Minibinder substitutions against a bacterial GNAT superfamily N-acetyltransferase

The target is a bacterial GNAT superfamily N-acetyltransferase.

Target sequence: MVFFREAEADDFVDVMRLYRQLQPGDPVLSDGSDVAAFARILESPGLQLFVLEADGAVVATAYLNVIPNLTRSASPYGVIENVVVEESLRGAGLGRRVMAGALRAAWDSGCYKVMLMTGSRDPATHAFYRACGFSPDAKTAYLARP

Starting binder sequence: MKLSDEEIVALAKRMVKTIKSDPGADDPDRSRLFEIGDPDDIVPIRVEVKNAGLDNLVALIRERLAEANA

Predicted complex (target, then binder):
Amino acid sequence: MVFFREAEADDFVDVMRLYRQLQPGDPVLSDGSDVAAFARILESPGLQLFVLEADGAVVATAYLNVIPNLTRSASPYGVIENVVVEESLRGAGLGRRVMAGALRAAWDSGCYKVMLMTGSRDPATHAFYRACGFSPDAKTAYLARP
Amino acid sequence: MKLSDEEIVALAKRMVKTIKSDPGADDPDRSRLFEIGDPDDIVPIRVEVKNAGLDNLVALIRERLAEANA
Repeated sequence: MVFFREAEADDFVDVMRLYRQLQPGDPVLSDGSDVAAFARILESPGLQLFVLEADGAVVATAYLNVIPNLTRSASPYGVIENVVVEESLRGAGLGRRVMAGALRAAWDSGCYKVMLMTGSRDPATHAFYRACGFSPDAKTAYLARP
Repeated sequence: MKLSDEEIVALAKRMVKTIKSDPGADDPDRSRLFEIGDPDDIVPIRVEVKNAGLDNLVALIRERLAEANA
């Protein structure tokens, strides 16, 4: 059985374990800024961090941002970031489950669209997003860095 | 999916923990989406829980399970 829910304060260690699998090059932070950022996410209704729980373990996560908007009849839009499944459990549909839940939450919030971006060139990653219902040809992404 | 009465109560308690763990717990119009199922279920069982409805959560879960098994 798999249980889709919003993250809780007790999930910090497990969420960060999954994020290290997603971004293995990120530094380990010692100043508490990650703990503070996690708390801010949990306090913010438009910042919806979802997890899949299986047998008491957090096995997948997706981070939905519901962003207020003034066009499209004042409809919000969504951005999904940081999708990751426990490495040993990949290929069993958990990624599709957490993404489908995040998309349903976005539609329930009134979002007129949901977007994501990936720098991955891996065909499996792109096939996964297409299977979740995302179109790669809908828009062009522009990225700026400091 | 079939759950025993004990499993339904345990699930309800788990949902209450999530609902009461965030700053919006006192807003009666706040709602949260929960989904339950096996990993390969095409359509999971959806339970959207409004804070004002917490007293009826076990009944709500039973209703959603009954709809899914119909």

All structures and binding outcomes described here are computed predictions, not measurements.

The first candidate is S21->N, in the binder's first helix, where the serine only grazes target E8. With S21->N in place, the binder is predicted to bind about the same. The asparagine rests against E8 and hydrogen bonds to it, but binder T18 loses its hydrogen bonds to that glutamate and binder R14 loses its salt bridge to it. The changes may cancel, and the starting sequence remains the working design.

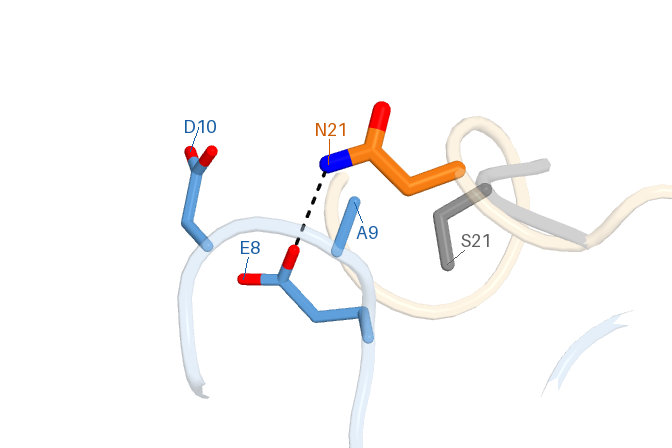
S21->N beside target E8, A9 and D10, with the old side chain in gray, the new one in orange and target residues in blue. Each close-up shows one of several predicted models, with close polar atoms joined by dashes; a bond that most other predictions lack is treated as absent in the text.

L33->M changes a leucine in the binder's first strand that lies against target F4, R104 and A105. The substitution makes no real difference to predicted binding. Methionine gives up those contacts and just brushes target D108, while binder E35 gains a salt bridge to target R97 and binder I42 a backbone hydrogen bond to target R104, which may compensate. Leucine stays.

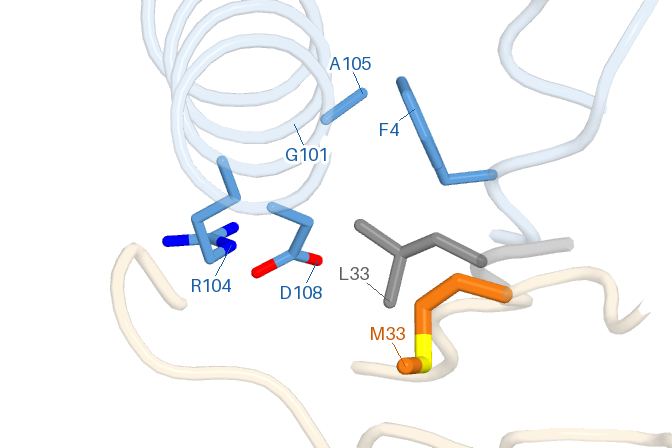
L33->M with target F4, G101, R104, A105 and D108.

D38->M replaces an aspartate in the loop after that strand, where it makes a backbone hydrogen bond to target R97. In the model, this variant behaves as an equivalent of the working design. The bond survives, as it can when it does not rely on the side chain, and new packing against target M1 brings no evident benefit. The substitution is not kept.

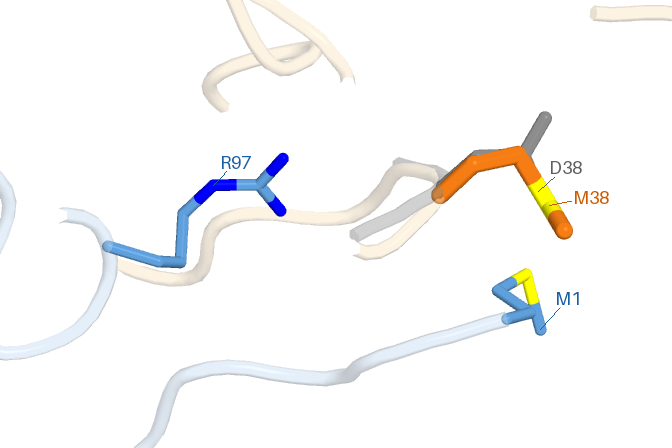
D38->M near target M1 and R97.

F34->I alters a first-strand phenylalanine that sits against target F3 and R5. When it is modeled, the complex is greatly destabilized, and the binder has no reliable placement. A flat ring can pack against both an aromatic neighbor and an arginine side chain, and the shorter, branched isoleucine probably cannot cover the same surface. The working design keeps F34.

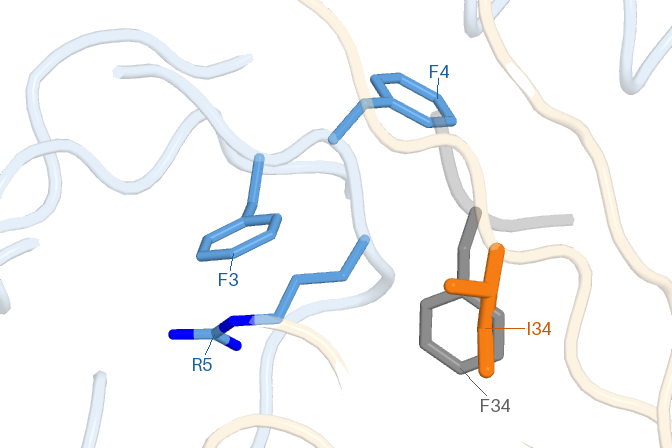
F34->I with target F3, F4 and R5.

L33->R puts a positive charge in place of the strand leucine that contacts target F4, R104 and A105. With this substitution, the binder is expected to bind better. Arginine still packs against F4 and A105, and it reaches target D108 to form a salt bridge. Its long stem seems to do part of the leucine's job while its tip finds an opposite charge. This candidate becomes the working design.

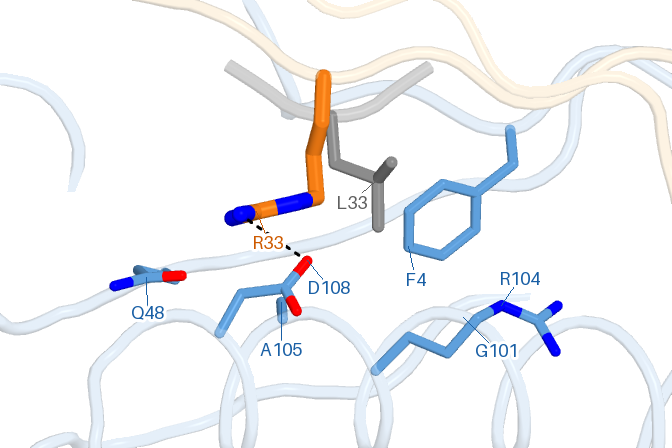
L33->R among target F4, Q48, G101, R104, A105 and D108.

P39->G removes a binder loop proline that touches target V2 and L94. The substitution is predicted to impair binding. Glycine makes no lasting contact, and binder P44 also comes away from target R97. Lost nonpolar packing is a likely cause, perhaps together with a more flexible loop, and the proline is retained.

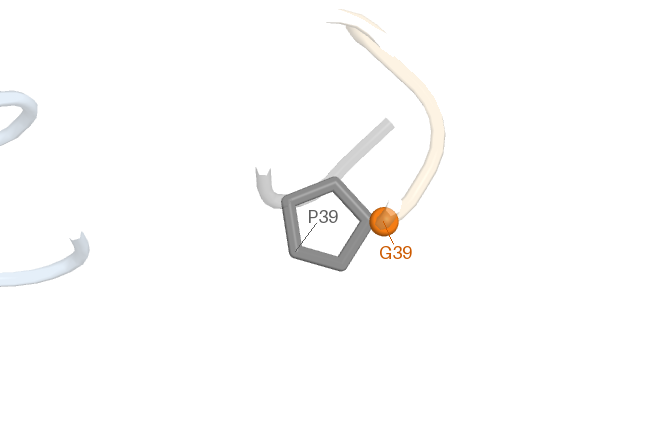
P39->G, with the old binder laid onto the new pose and no target residue near enough to draw.

M15->L changes a first-helix methionine that leans on target F3. The variant is modeled as a weaker binder. Leucine still meets F3 and also touches target R5, but neighboring binder R14 stops packing against both. The branched side chain may fit this spot less easily than flexible methionine and displace its neighbor. M15 stays in the working design.

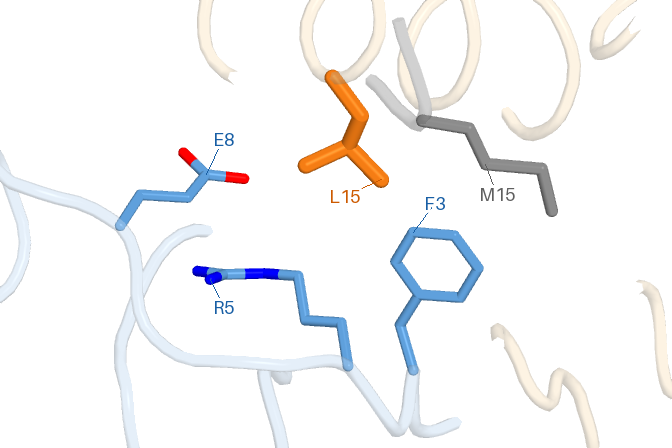
M15->L beside target F3, R5 and E8.

E35->W replaces a first-strand glutamate that pairs backbone to backbone with target F4, packs against it and forms a salt bridge with target R104. When it is modeled, the complex is strongly destabilized, and no dependable binding arrangement emerges. Tryptophan cannot supply the salt bridge, and its bulk may also disturb the strand pairing. The candidate is set aside.

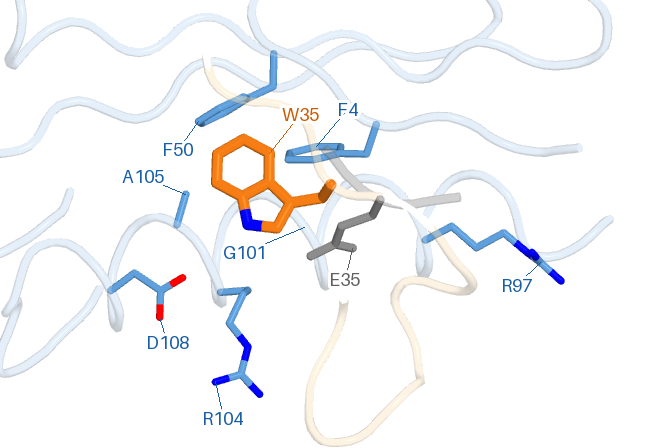
E35->W with target F4, R97, R104 and nearby residues.

I36->A trims the next strand residue, which rests on target M1 and F3. With alanine here, the binder is predicted to bind far worse, and its position on the target becomes uncertain. A methyl group probably leaves too little hydrophobic surface to cover F3 beside the paired strands. Isoleucine is kept.

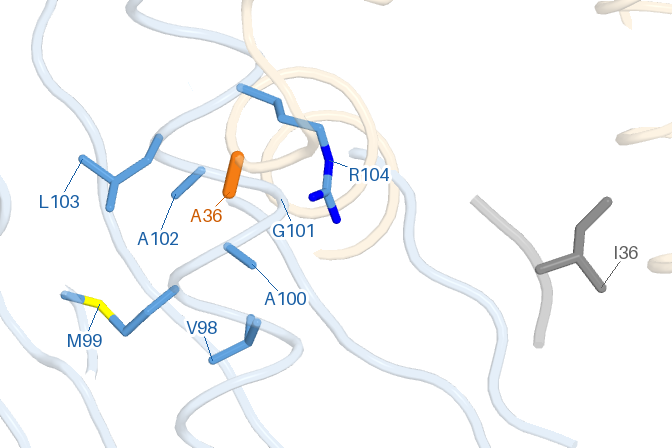
I36->A, with the variant laid onto the earlier design's pose and target V98 through R104 drawn.

P23->R changes a proline in the loop after the binder's first helix, where it meets target L42 and E43. The substitution leaves predicted binding essentially unchanged. Arginine finds no consistent partner, even with acidic E43 close by, which suggests that the proline's contacts contribute little. The working design stays as it is.

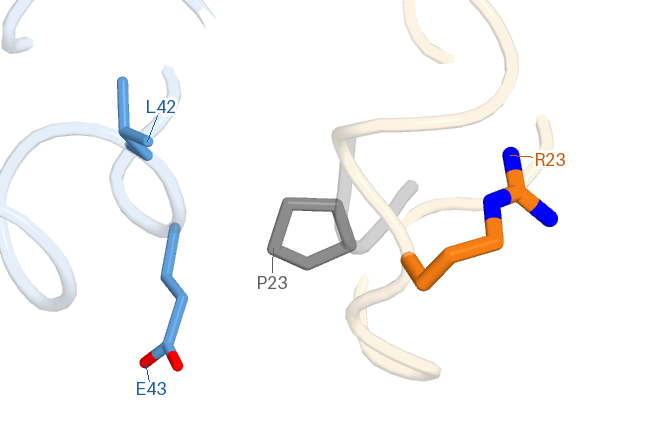
P23->R near target L42 and E43.

E35->V puts a small, branched residue in place of the strand glutamate that pairs with target F4 and bridges to target R104. In the model, the variant is a severely compromised binder with no trustworthy docked position. Valine is compact and usually suits strands, so bulk cannot explain both substitutions at this site. Both remove the negative charge, which points to the salt bridge as the likely requirement. E35 is retained.

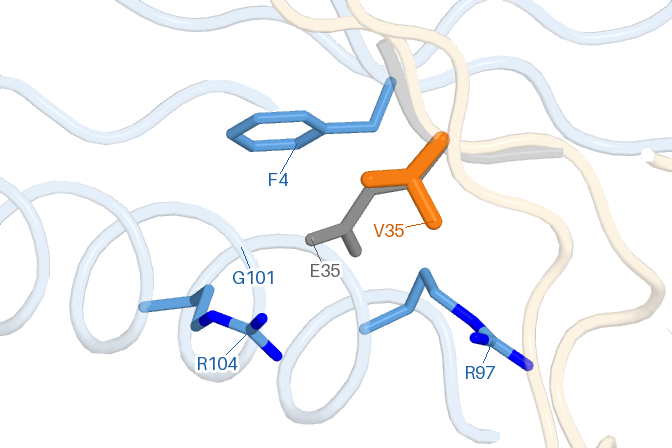
E35->V with target F4, R97, G101 and R104.

M15->W introduces a large ring system where the helix methionine touches target F3. The modeled complex is much less stable, and the binder cannot be placed with confidence. Together with the leucine result, this suggests a tight space that takes a slender, flexible chain more readily than a branched or bulky one. Methionine stays.

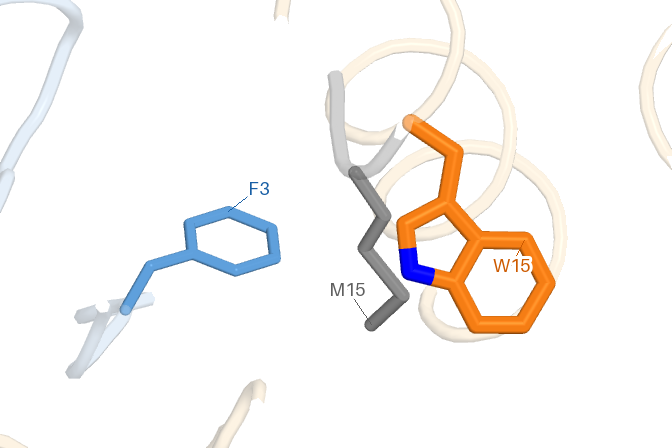
M15->W beside target F3.

R32->F replaces a first-strand arginine that has only marginal contact with target E6. With phenylalanine in place, the binder is predicted to bind better. The ring has no persistent target contact in this model, and the only gain is binder L11 packing against target M1, so the contacts do not readily explain the result. Phenylalanine may help the strand hold its binding shape. The working design now carries F32 and R33.

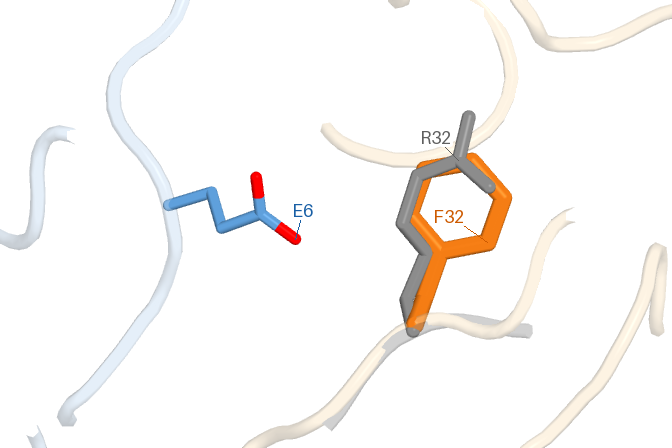
R32->F with target E6.

P39->Y changes the loop proline, which in the current working design touches target L94. The substitution is expected to make little difference to binding. Tyrosine lies against target V2 and L94. Given the glycine result, this position seems to need a side chain that covers the nonpolar patch, though not proline in particular. The candidate is not carried forward.

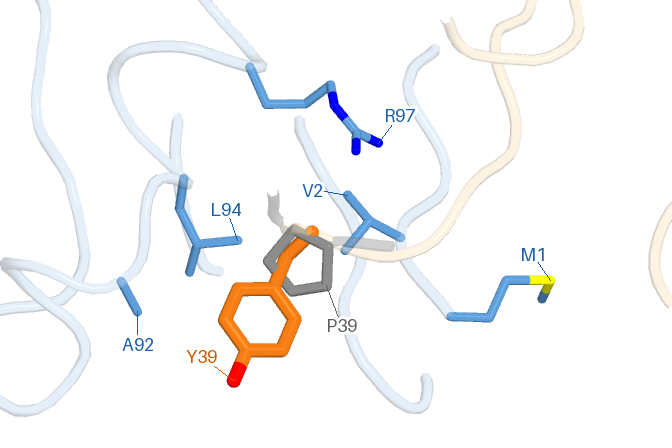
P39->Y among target M1, V2, A92, L94 and R97.

I42->D places an acid in the binder's second strand, where isoleucine contacts target R96. The variant is computed to be on a par with the working design. Aspartate forms neither a salt bridge nor any other stable contact, so the position is probably peripheral. Isoleucine remains.

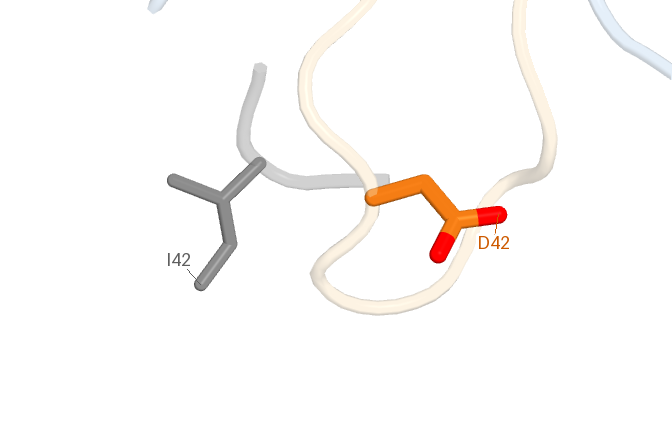
I42->D, with the old binder superimposed on the new pose and no target residue within drawing range.

A70->R changes the binder's C-terminal residue, which has no regular contact with the target. When it is modeled, the complex is largely unaffected. Arginine does not engage the target either, presumably because it is too far away, and the substitution is not adopted.

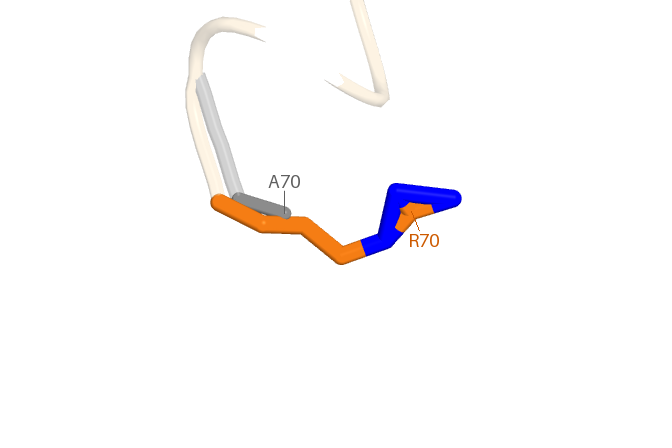
A70->R, with no target residue close enough to show.

T18->Y replaces a first-helix threonine that packs against target E8 and holds it through side-chain and backbone hydrogen bonds. With tyrosine here, predicted binding is far worse. The ring touches target F3, R5 and E8 and its hydroxyl bonds to target E53, while binder S21 gains a hydrogen bond to E8. However, the threonine's hydrogen bonds disappear, binder L11 leaves F3 and binder R14 no longer packs against R5. The large ring probably displaces better interactions than it adds, and T18 is kept.

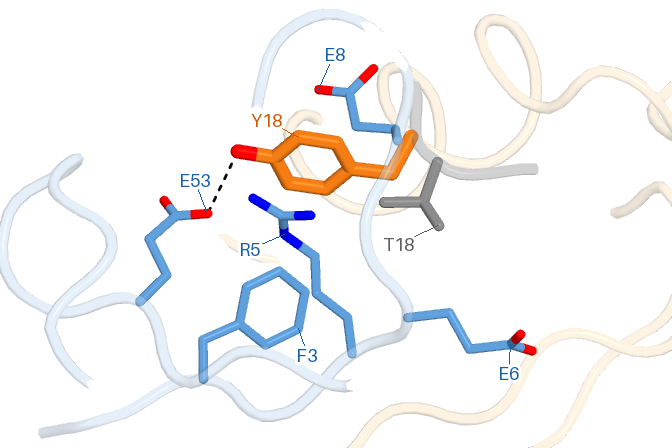
T18->Y with target F3, R5, E6, E8 and E53.

R33->L restores the strand leucine, now beside binder F32, removing an arginine that touches target A105 and forms a salt bridge with target D108. The substitution is predicted to improve binding and is kept. Leucine packs against target F4, R104 and A105, binder F32 now rests on target E6, and binder P39 gains contact with target V2 and a backbone hydrogen bond to target R97. The preference at position 33 may depend on its neighbor, since the arginine was no longer touching F4 in the F32 design. Variation between predictions could also contribute to the reversal.

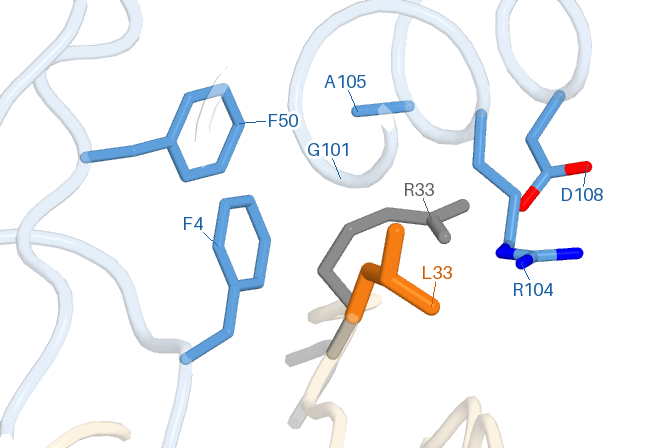
R33->L among target F4, F50, G101, R104, A105 and D108.

The best design of the series is this last candidate: MKLSDEEIVALAKRMVKTIKSDPGADDPDRSFLFEIGDPDDIVPIRVEVKNAGLDNLVALIRERLAEANA

It differs from the starting binder only by R32->F. It is predicted to bind far better than the start, and its interface is modeled with confidence.

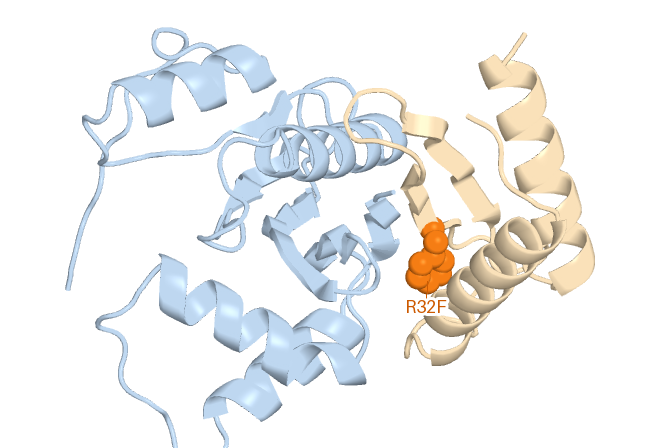
The whole final complex, with the target in pale blue, the binder in pale orange and the side chain changed by R32->F as orange spheres.

The predictions favor a binder that pairs a strand with the target's N-terminal strand, through backbone hydrogen bonds from binder E35 to target F4 and from binder G37 to target V2. Target F3 is best covered by an aromatic ring at binder position 34, a sizable hydrophobic side chain at 36 and a flexible methionine at 15. The preferred polar residues are glutamate at 35, facing target R104, and a small hydrogen-bonding threonine at 18, facing target E8. Phenylalanine at 32 with leucine at 33 is the best pairing tried, and position 39 does best with a side chain, such as proline or tyrosine, that can lie against target V2 or L94.

The predictions argue against shrinking binder F34 or I36, removing the charge at 35, putting glycine at 39, adding branching or bulk at 15, or placing a large ring at 18. The substitutions tried at binder positions 21, 23, 38, 42 and 70 are tolerated but bring no predicted gain.